The target is a TerD family protein from Gordonia. Its binding site is built mostly from loops and helical segments, with an aromatic and aliphatic patch bordered by acidic residues, side-chain amides and the C-terminal tail.

Target sequence: MAIDMTRDRRRKPGAGRDRVTVTVGVDADASLGYDADMSGYALDRDGKVISNQHFVYFNNAVTPDGTVGFSKQDSEQTLTIDLAGMDPQVAQVAVAVTVYDAAVGFGRVPGARITVRRGGEVLADYNLNSGMPNARSVVYGRLARESDTWKFWAEGTEYPDLVATVASFGVTTS

Starting minibinder, 69 residues: NEEDEIIDRKIVETARKVVAQIVNANVSEERRKTQIFLIVAVYETQAEVMKVPKYKAQLKKIIKEAKKH

Predicted structure:
Amino acid sequence: MAIDMTRDRRRKPGAGRDRVTVTVGVDADASLGYDADMSGYALDRDGKVISNQHFVYFNNAVTPDGTVGFSKQDSEQTLTIDLAGMDPQVAQVAVAVTVYDAAVGFGRVPGARITVRRGGEVLADYNLNSGMPNARSVVYGRLARESDTWKFWAEGTEYPDLVATVASFGVTTS
Amino acid sequence: NEEDEIIDRKIVETARKVVAQIVNANVSEERRKTQIFLIVAVYETQAEVMKVPKYKAQLKKIIKEAKKH
Repeated sequence: MAIDMTRDRRRKPGAGRDRVTVTVGVDADASLGYDADMSGYALDRDGKVISNQHFVYFNNAVTPDGTVGFSKQDSEQTLTIDLAGMDPQVAQVAVAVTVYDAAVGFGRVPGARITVRRGGEVLADYNLNSGMPNARSVVYGRLARESDTWKFWAEGTEYPDLVATVASFGVTTS
Repeated sequence: NEEDEIIDRKIVETARKVVAQIVNANVSEERRKTQIFLIVAVYETQAEVMKVPKYKAQLKKIIKEAKKH
């Protein structure tokens, strides 16, 4: 069901638009010495960023059209996606999470979760350490245009680090 | 024009804050190096599309300073 029934839509008058959030959080005891970054990618139909500015994370917080934004509050990192305002060139929005200590890996991050919401409704909730993966950077899923709608696809594609992840999406790093 | 001035000024203001946050953060060396590498890549492409020359020059200076870390 792609219909947004939440009251959050009332804060954008004149827009019958869908708003999706993807949140990565950890339990309160995240003192195990790991750092984690969420990243978002607004992609064309070939799975490549429209530009380097369509790679979104804490230090590049919003895409040029304003429809994919990153924020961090306390221990939660959130990607906010405005589907209705999305540039027609954007065919997919991918979400990845990276940890920065091989000793910690996703399999050792207790209580870490990724949650997909449409408005206030939870559509999906993943445990980041489910299956005990030894990955350090994982693409957890993407929204993709399918005809006249958007659908969320869960993934599990692993990369050795964030640099490899951004390169896989065509972000220019040299 | 006035809109380009506002947009480009905000880009520079944000870039200064972000670089200061990265440099001063108490994070692992791996995370800091990764953040600098990627923010430089993003800001270099951002500078190429900026329209106000003085703010473009300021962003390039911020990039140069970030690379020292």

All structures and binding outcomes described here came from computational prediction, not from measurement.

At the start, the binder's second helix supplied most of the interface. Its Arg31 formed salt bridges with target Asp35 and Asp37, its Leu38 sat on the hydrophobic patch, and its later turns met target Asn52 and Gln53. Each mutant was made from, and compared with, the best design so far, called the reference.

## Mutant 1: V18I+V27I+V49D

Binder Val18, in helix 1, rested against target Asn59. The binder's loop residue Val27 grazed target Asp35, while its Val49, in helix 2, had no lasting contact. The mutant scored far above the start and became the reference.

Ile18 stayed against target Asn59, Ile27 had no stable partner, and Asp49 brushed target Gln53. Binder Glu44 and Lys67 gained hydrogen bonds to the target's terminal Ser174, although binder Ile22 left target Phe58 and binder Thr45 lost its hydrogen bond to Gln53. Securing the tail may have helped, but no single mutation could be credited.

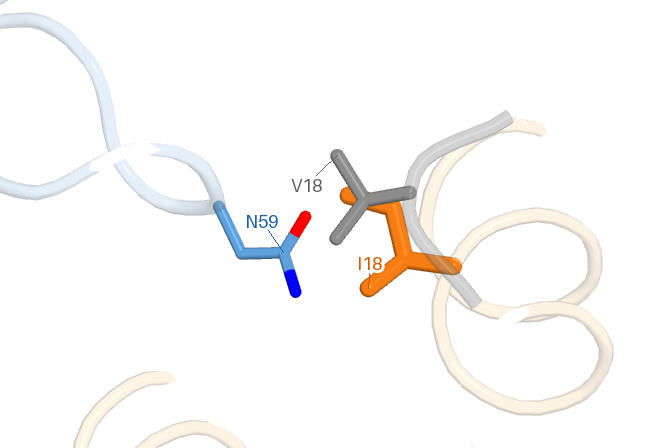
V18I beside target Asn59, with the old side chain in gray, the new one in orange and the target in blue. Each close-up shows one of several predicted models, with close polar atoms joined by dashes; the text counts only contacts that most of the models share.

## Mutant 2: V40Y

Val40, in binder helix 2, lay against Thr173 of the target's tail. Tyrosine was predicted to weaken binding greatly and was not kept. The model could not place this binder reliably, perhaps because the ring needed more room than the tail allowed.

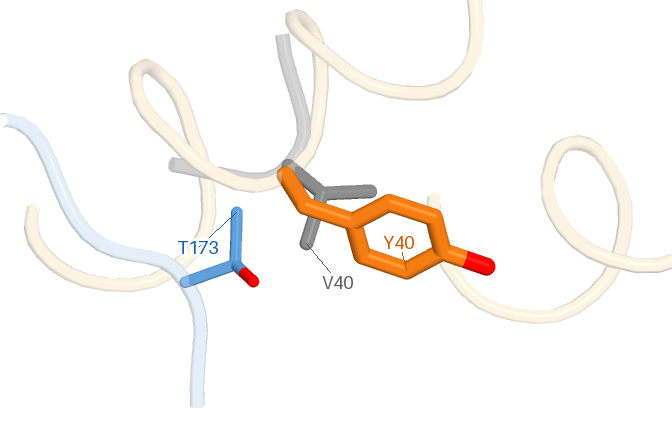
V40Y next to target Thr173.

## Mutant 3: R31D+F37Y+K67N

Besides forming its salt bridges, binder Arg31 leaned on target Tyr100. Binder Phe37 covered target Val163 and Thr173, and Lys67, in binder helix 3, hydrogen-bonded to the backbone of target Ser174. The combination scored far below the reference and was dropped.

No dependable binding arrangement emerged. Facing two target aspartates with another negative charge was a plausible cause, though the other mutations may have contributed.

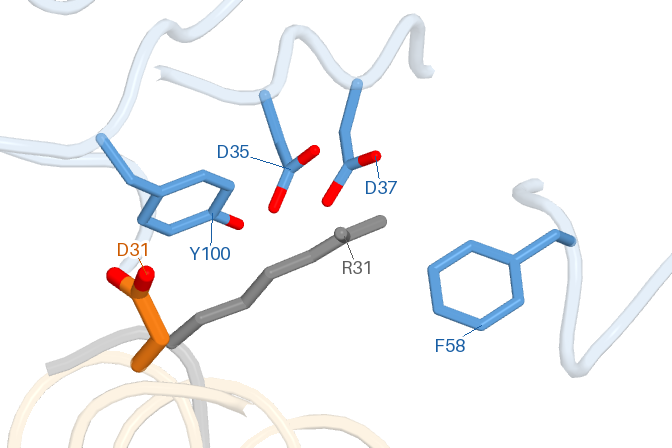
R31D, with the mutant laid onto the earlier pose, near target Asp35, Asp37, Phe58 and Tyr100.

## Mutant 4: I18A+I39K+A41L

Binder Ile18 touched target Asn59. In binder helix 2, Ile39 skimmed target Tyr57 and Asn59, and Ala41 made a backbone hydrogen bond to target Asn52. By the model, this mutant was far less likely to bind, so the reference stood.

Its position on the target was uncertain. Lost packing at 18, a new charge at 39 or crowding at 41 could each have been responsible.

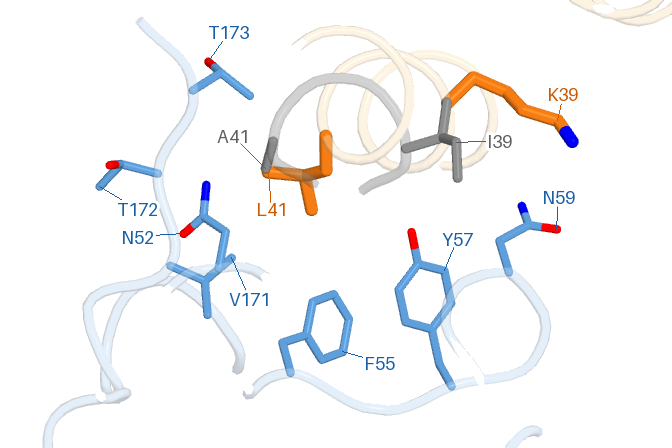
A41L and I39K among target Asn52, Phe55, Tyr57, Asn59 and Val171 to Thr173.

## Mutant 5: T45S

Thr45, in binder helix 2, hydrogen-bonded to target Asn52 and touched Gln53. Serine was predicted to be beneficial and was carried forward.

Ser45 nestled against both target residues, making backbone and side-chain hydrogen bonds to Gln53. Binder Asp49 also bonded to Gln53, while binder Glu30 left target Tyr100. Removing threonine's methyl group while keeping a hydroxyl probably let these polar groups align better.

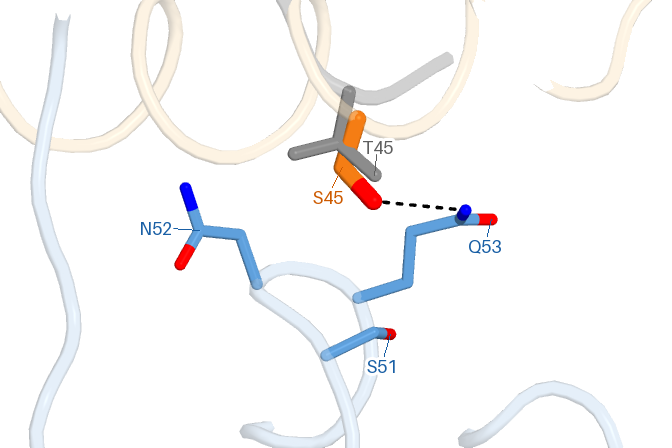
T45S with target Ser51, Asn52 and Gln53.

## Mutant 6: Q35I

Gln35, in binder helix 2, rested on target Phe58. With isoleucine there, the design was expected to be a much weaker binder and was set aside.

Ile35 reached both Tyr57 and Phe58 of the target, but binder Thr34, Val40 and Val42 lost their respective contacts with target Val163, Thr173 and Asn60. Binder Glu30 regained target Tyr100 while nearing the like-charged Asp101. A side chain branched close to the backbone may have disturbed how the helix sat, outweighing the added packing.

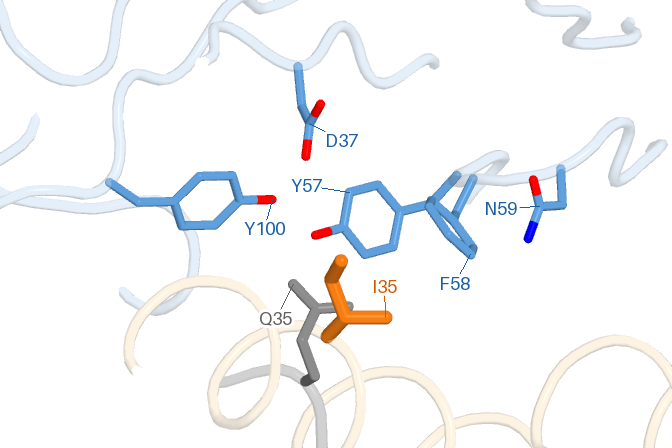
Q35I near target Asp37, Tyr57, Phe58, Asn59 and Tyr100.

## Mutant 7: L38P

Midway along helix 2, binder Leu38 contacted target Phe55, Tyr57, Leu162 and Val166. Proline was predicted to be strongly deleterious, and leucine stayed.

Of those four partners, Pro38 retained only Phe55 and Leu162. Proline has a shorter reach and lacks the backbone NH used in helical hydrogen bonding, so it probably compromised both packing and helix.

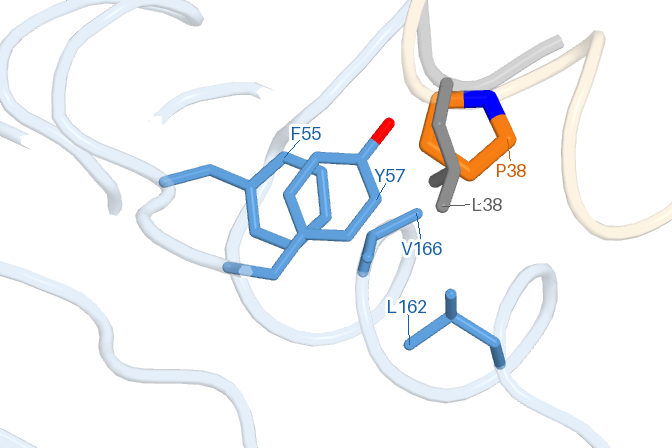
L38P facing target Phe55, Tyr57, Leu162 and Val166.

## Mutant 8: Q35E

Binder Gln35, still against target Phe58, was replaced by its acidic counterpart. This mutation was predicted to strengthen binding and joined the reference.

Glu35 lost the Phe58 contact and sat near target Asp37, another negative charge, while binder Ile39 settled against target Asn59. These contacts did not readily explain the gain. Unlike isoleucine, glutamate preserves glutamine's shape and polarity, which may account for its being tolerated.

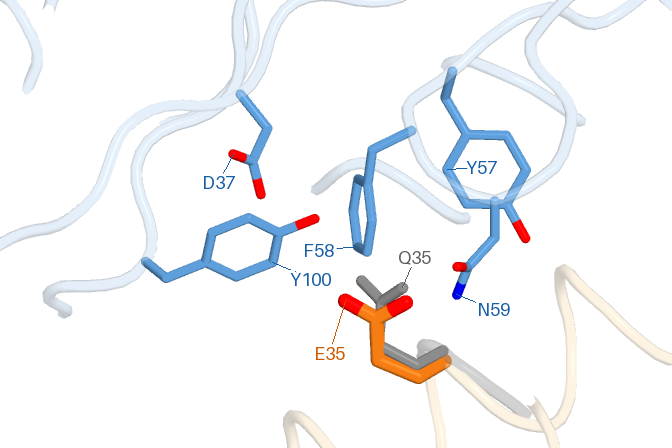
Q35E near target Asp37, Tyr57, Phe58, Asn59 and Tyr100.

## Mutant 9: H69Y

His69, the binder's last residue, had no persistent contact with the target. Tyrosine was predicted to be neutral and was not adopted. It found no steady partner either, which likely explained the lack of effect.

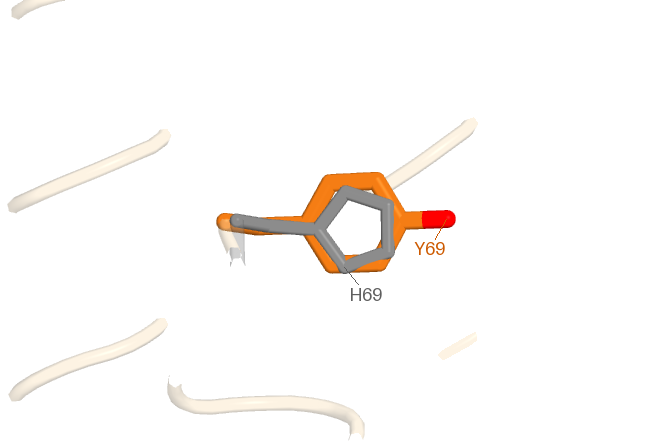
H69Y, with the old binder laid onto the new pose and no target residue close enough to draw.

## Mutant 10: I18T

Binder Ile18 reached from helix 1 to target Asn59. The threonine mutant scored about level with the reference, which was retained. Thr18 made the same contact, suggesting that this position did not require a fully hydrophobic side chain.

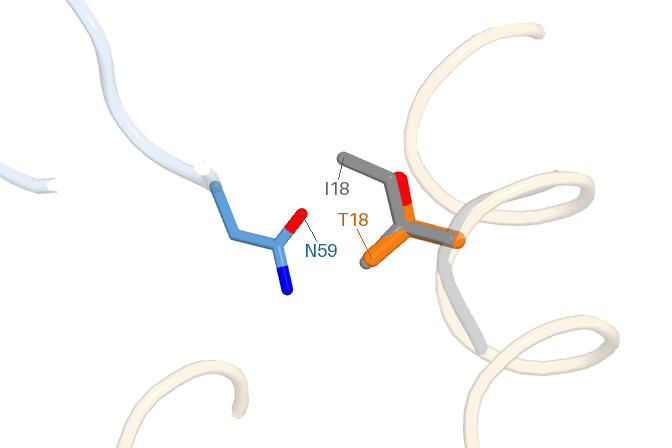
I18T beside target Asn59, with the old binder laid onto the new pose.

## Mutant 11: V42T

Val42, in binder helix 2, sat against target Phe55 and Asn60. The mutant was expected to be a weaker binder, so valine remained.

Thr42 kept both partners, but the binder shifted on the target. Threonine has nearly valine's shape, so the likely cost was placing a hydroxyl where a methyl had suited the aromatic surface.

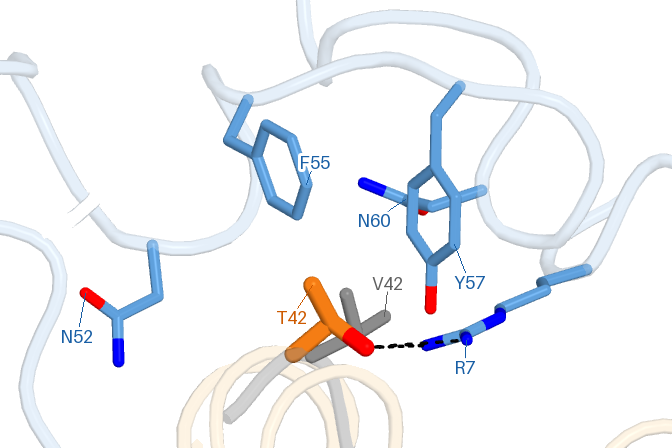
V42T among target Arg7, Asn52, Phe55, Tyr57 and Asn60, with the old binder laid onto the new pose.

## Mutant 12: E44Y

From helix 2, binder Glu44 touched target Thr173 and hydrogen-bonded to the backbone and side chain of Ser174. The tyrosine mutant scored below the reference and was not kept.

Tyr44 lay against both tail residues without those bonds. Binder Ser45 also lost its backbone hydrogen bond to target Gln53, though binder Gln46 gained a bond to that residue. Packing alone apparently could not replace the carboxylate's hold on the tail.

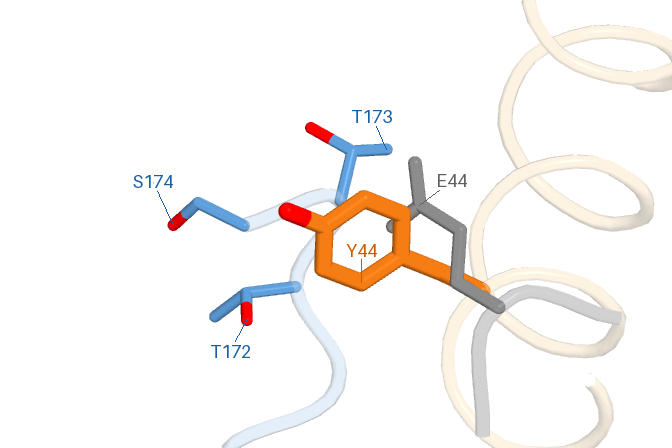
E44Y alongside target Thr172, Thr173 and Ser174.

## Mutant 13: I39V

Ile39, in binder helix 2, contacted target Asn59. Shortening it to valine left predicted binding about the same, and the reference was unchanged. Val39 still reached Asn59, so the extra carbon seemed dispensable.

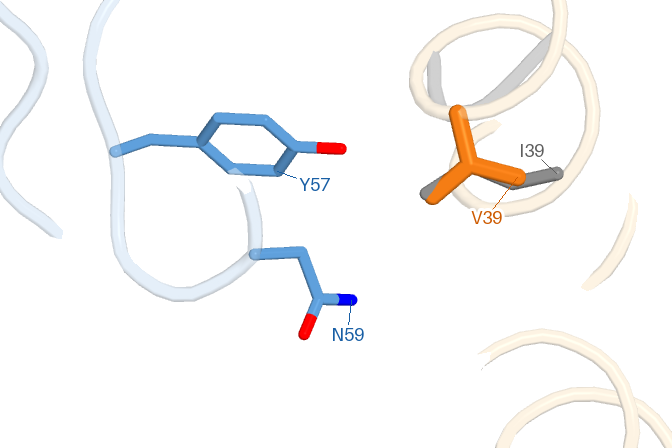
I39V with target Tyr57 and Asn59.

## Mutant 14: V42A

Binder Val42, against target Phe55 and Asn60, was trimmed to alanine. The model made this design much less likely to bind, and it was discarded.

Ala42 lost Phe55 and only grazed target Asn52, Gln53 and Asn60. Binder Glu44 came off target Thr173, and binder Ser45 lost its backbone bond to Gln53. Together with V42T, this suggested that the position needed both bulk and nonpolar character.

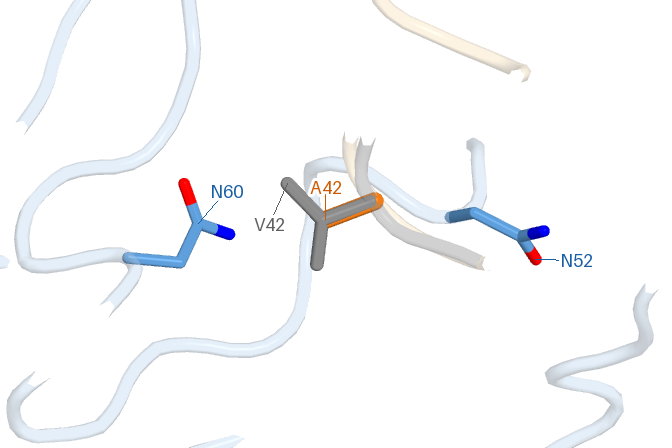
V42A near target Asn52 and Asn60, with the old binder laid onto the new pose.

## Mutant 15: A41N

Binder Ala41 engaged target Asn52 through a backbone hydrogen bond. Asparagine was predicted to weaken binding sharply, so alanine stayed.

Asn41 kept that bond, pressed against target Asn52 and Val171 to Thr173, and bonded to the backbone of Thr173. However, binder Glu44 lost its packing on Thr173, and binder Arg31 lost its salt bridge to target Asp35. The larger side chain may have acted as a wedge, gaining local contacts at the expense of others.

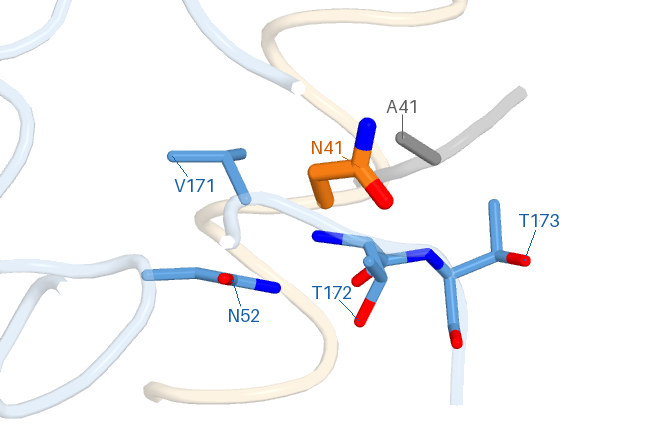
A41N with target Asn52, Val171, Thr172 and Thr173.

## What the target wants from a binder

The best design overall was mutant 8, which carried V18I+V27I+Q35E+T45S+V49D. It scored far above the start and had a confidently predicted interface.

Final sequence: NEEDEIIDRKIVETARKIVAQIVNANISEERRKTEIFLIVAVYESQAEDMKVPKYKAQLKKIIKEAKKH

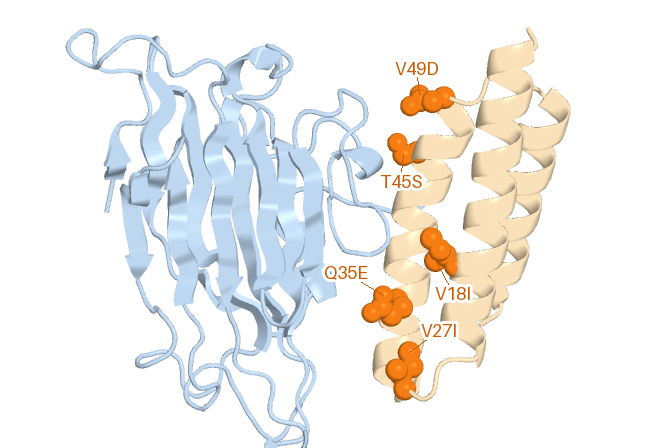
The final complex, with the target in pale blue, the binder in pale orange and side chains that differ from the start as orange spheres.

The predictions favored one intact helix with a hydrophobic center: binder Leu38 on target Phe55, Tyr57, Leu162 and Val166, binder Val42 on Phe55, and a small alanine at binder position 41. Binder Phe37 covered target Val163 and Thr173, and binder Arg31 paired with target Asp35 and Asp37, although neither was tested alone.

Further along, the predictions favored hydrogen-bonding side chains, with binder Glu44 holding target Ser174 and binder Ser45 and Asp49 meeting target Gln53. Glutamate was preferred at binder position 35 for unclear reasons, while positions 18, 39 and 69 tolerated the single substitutions tried.

In the binder, the model disfavored proline at 38, a smaller or polar residue at 42, isoleucine at 35, tyrosine at 44, and added bulk at 40 or 41 beside the target's tail.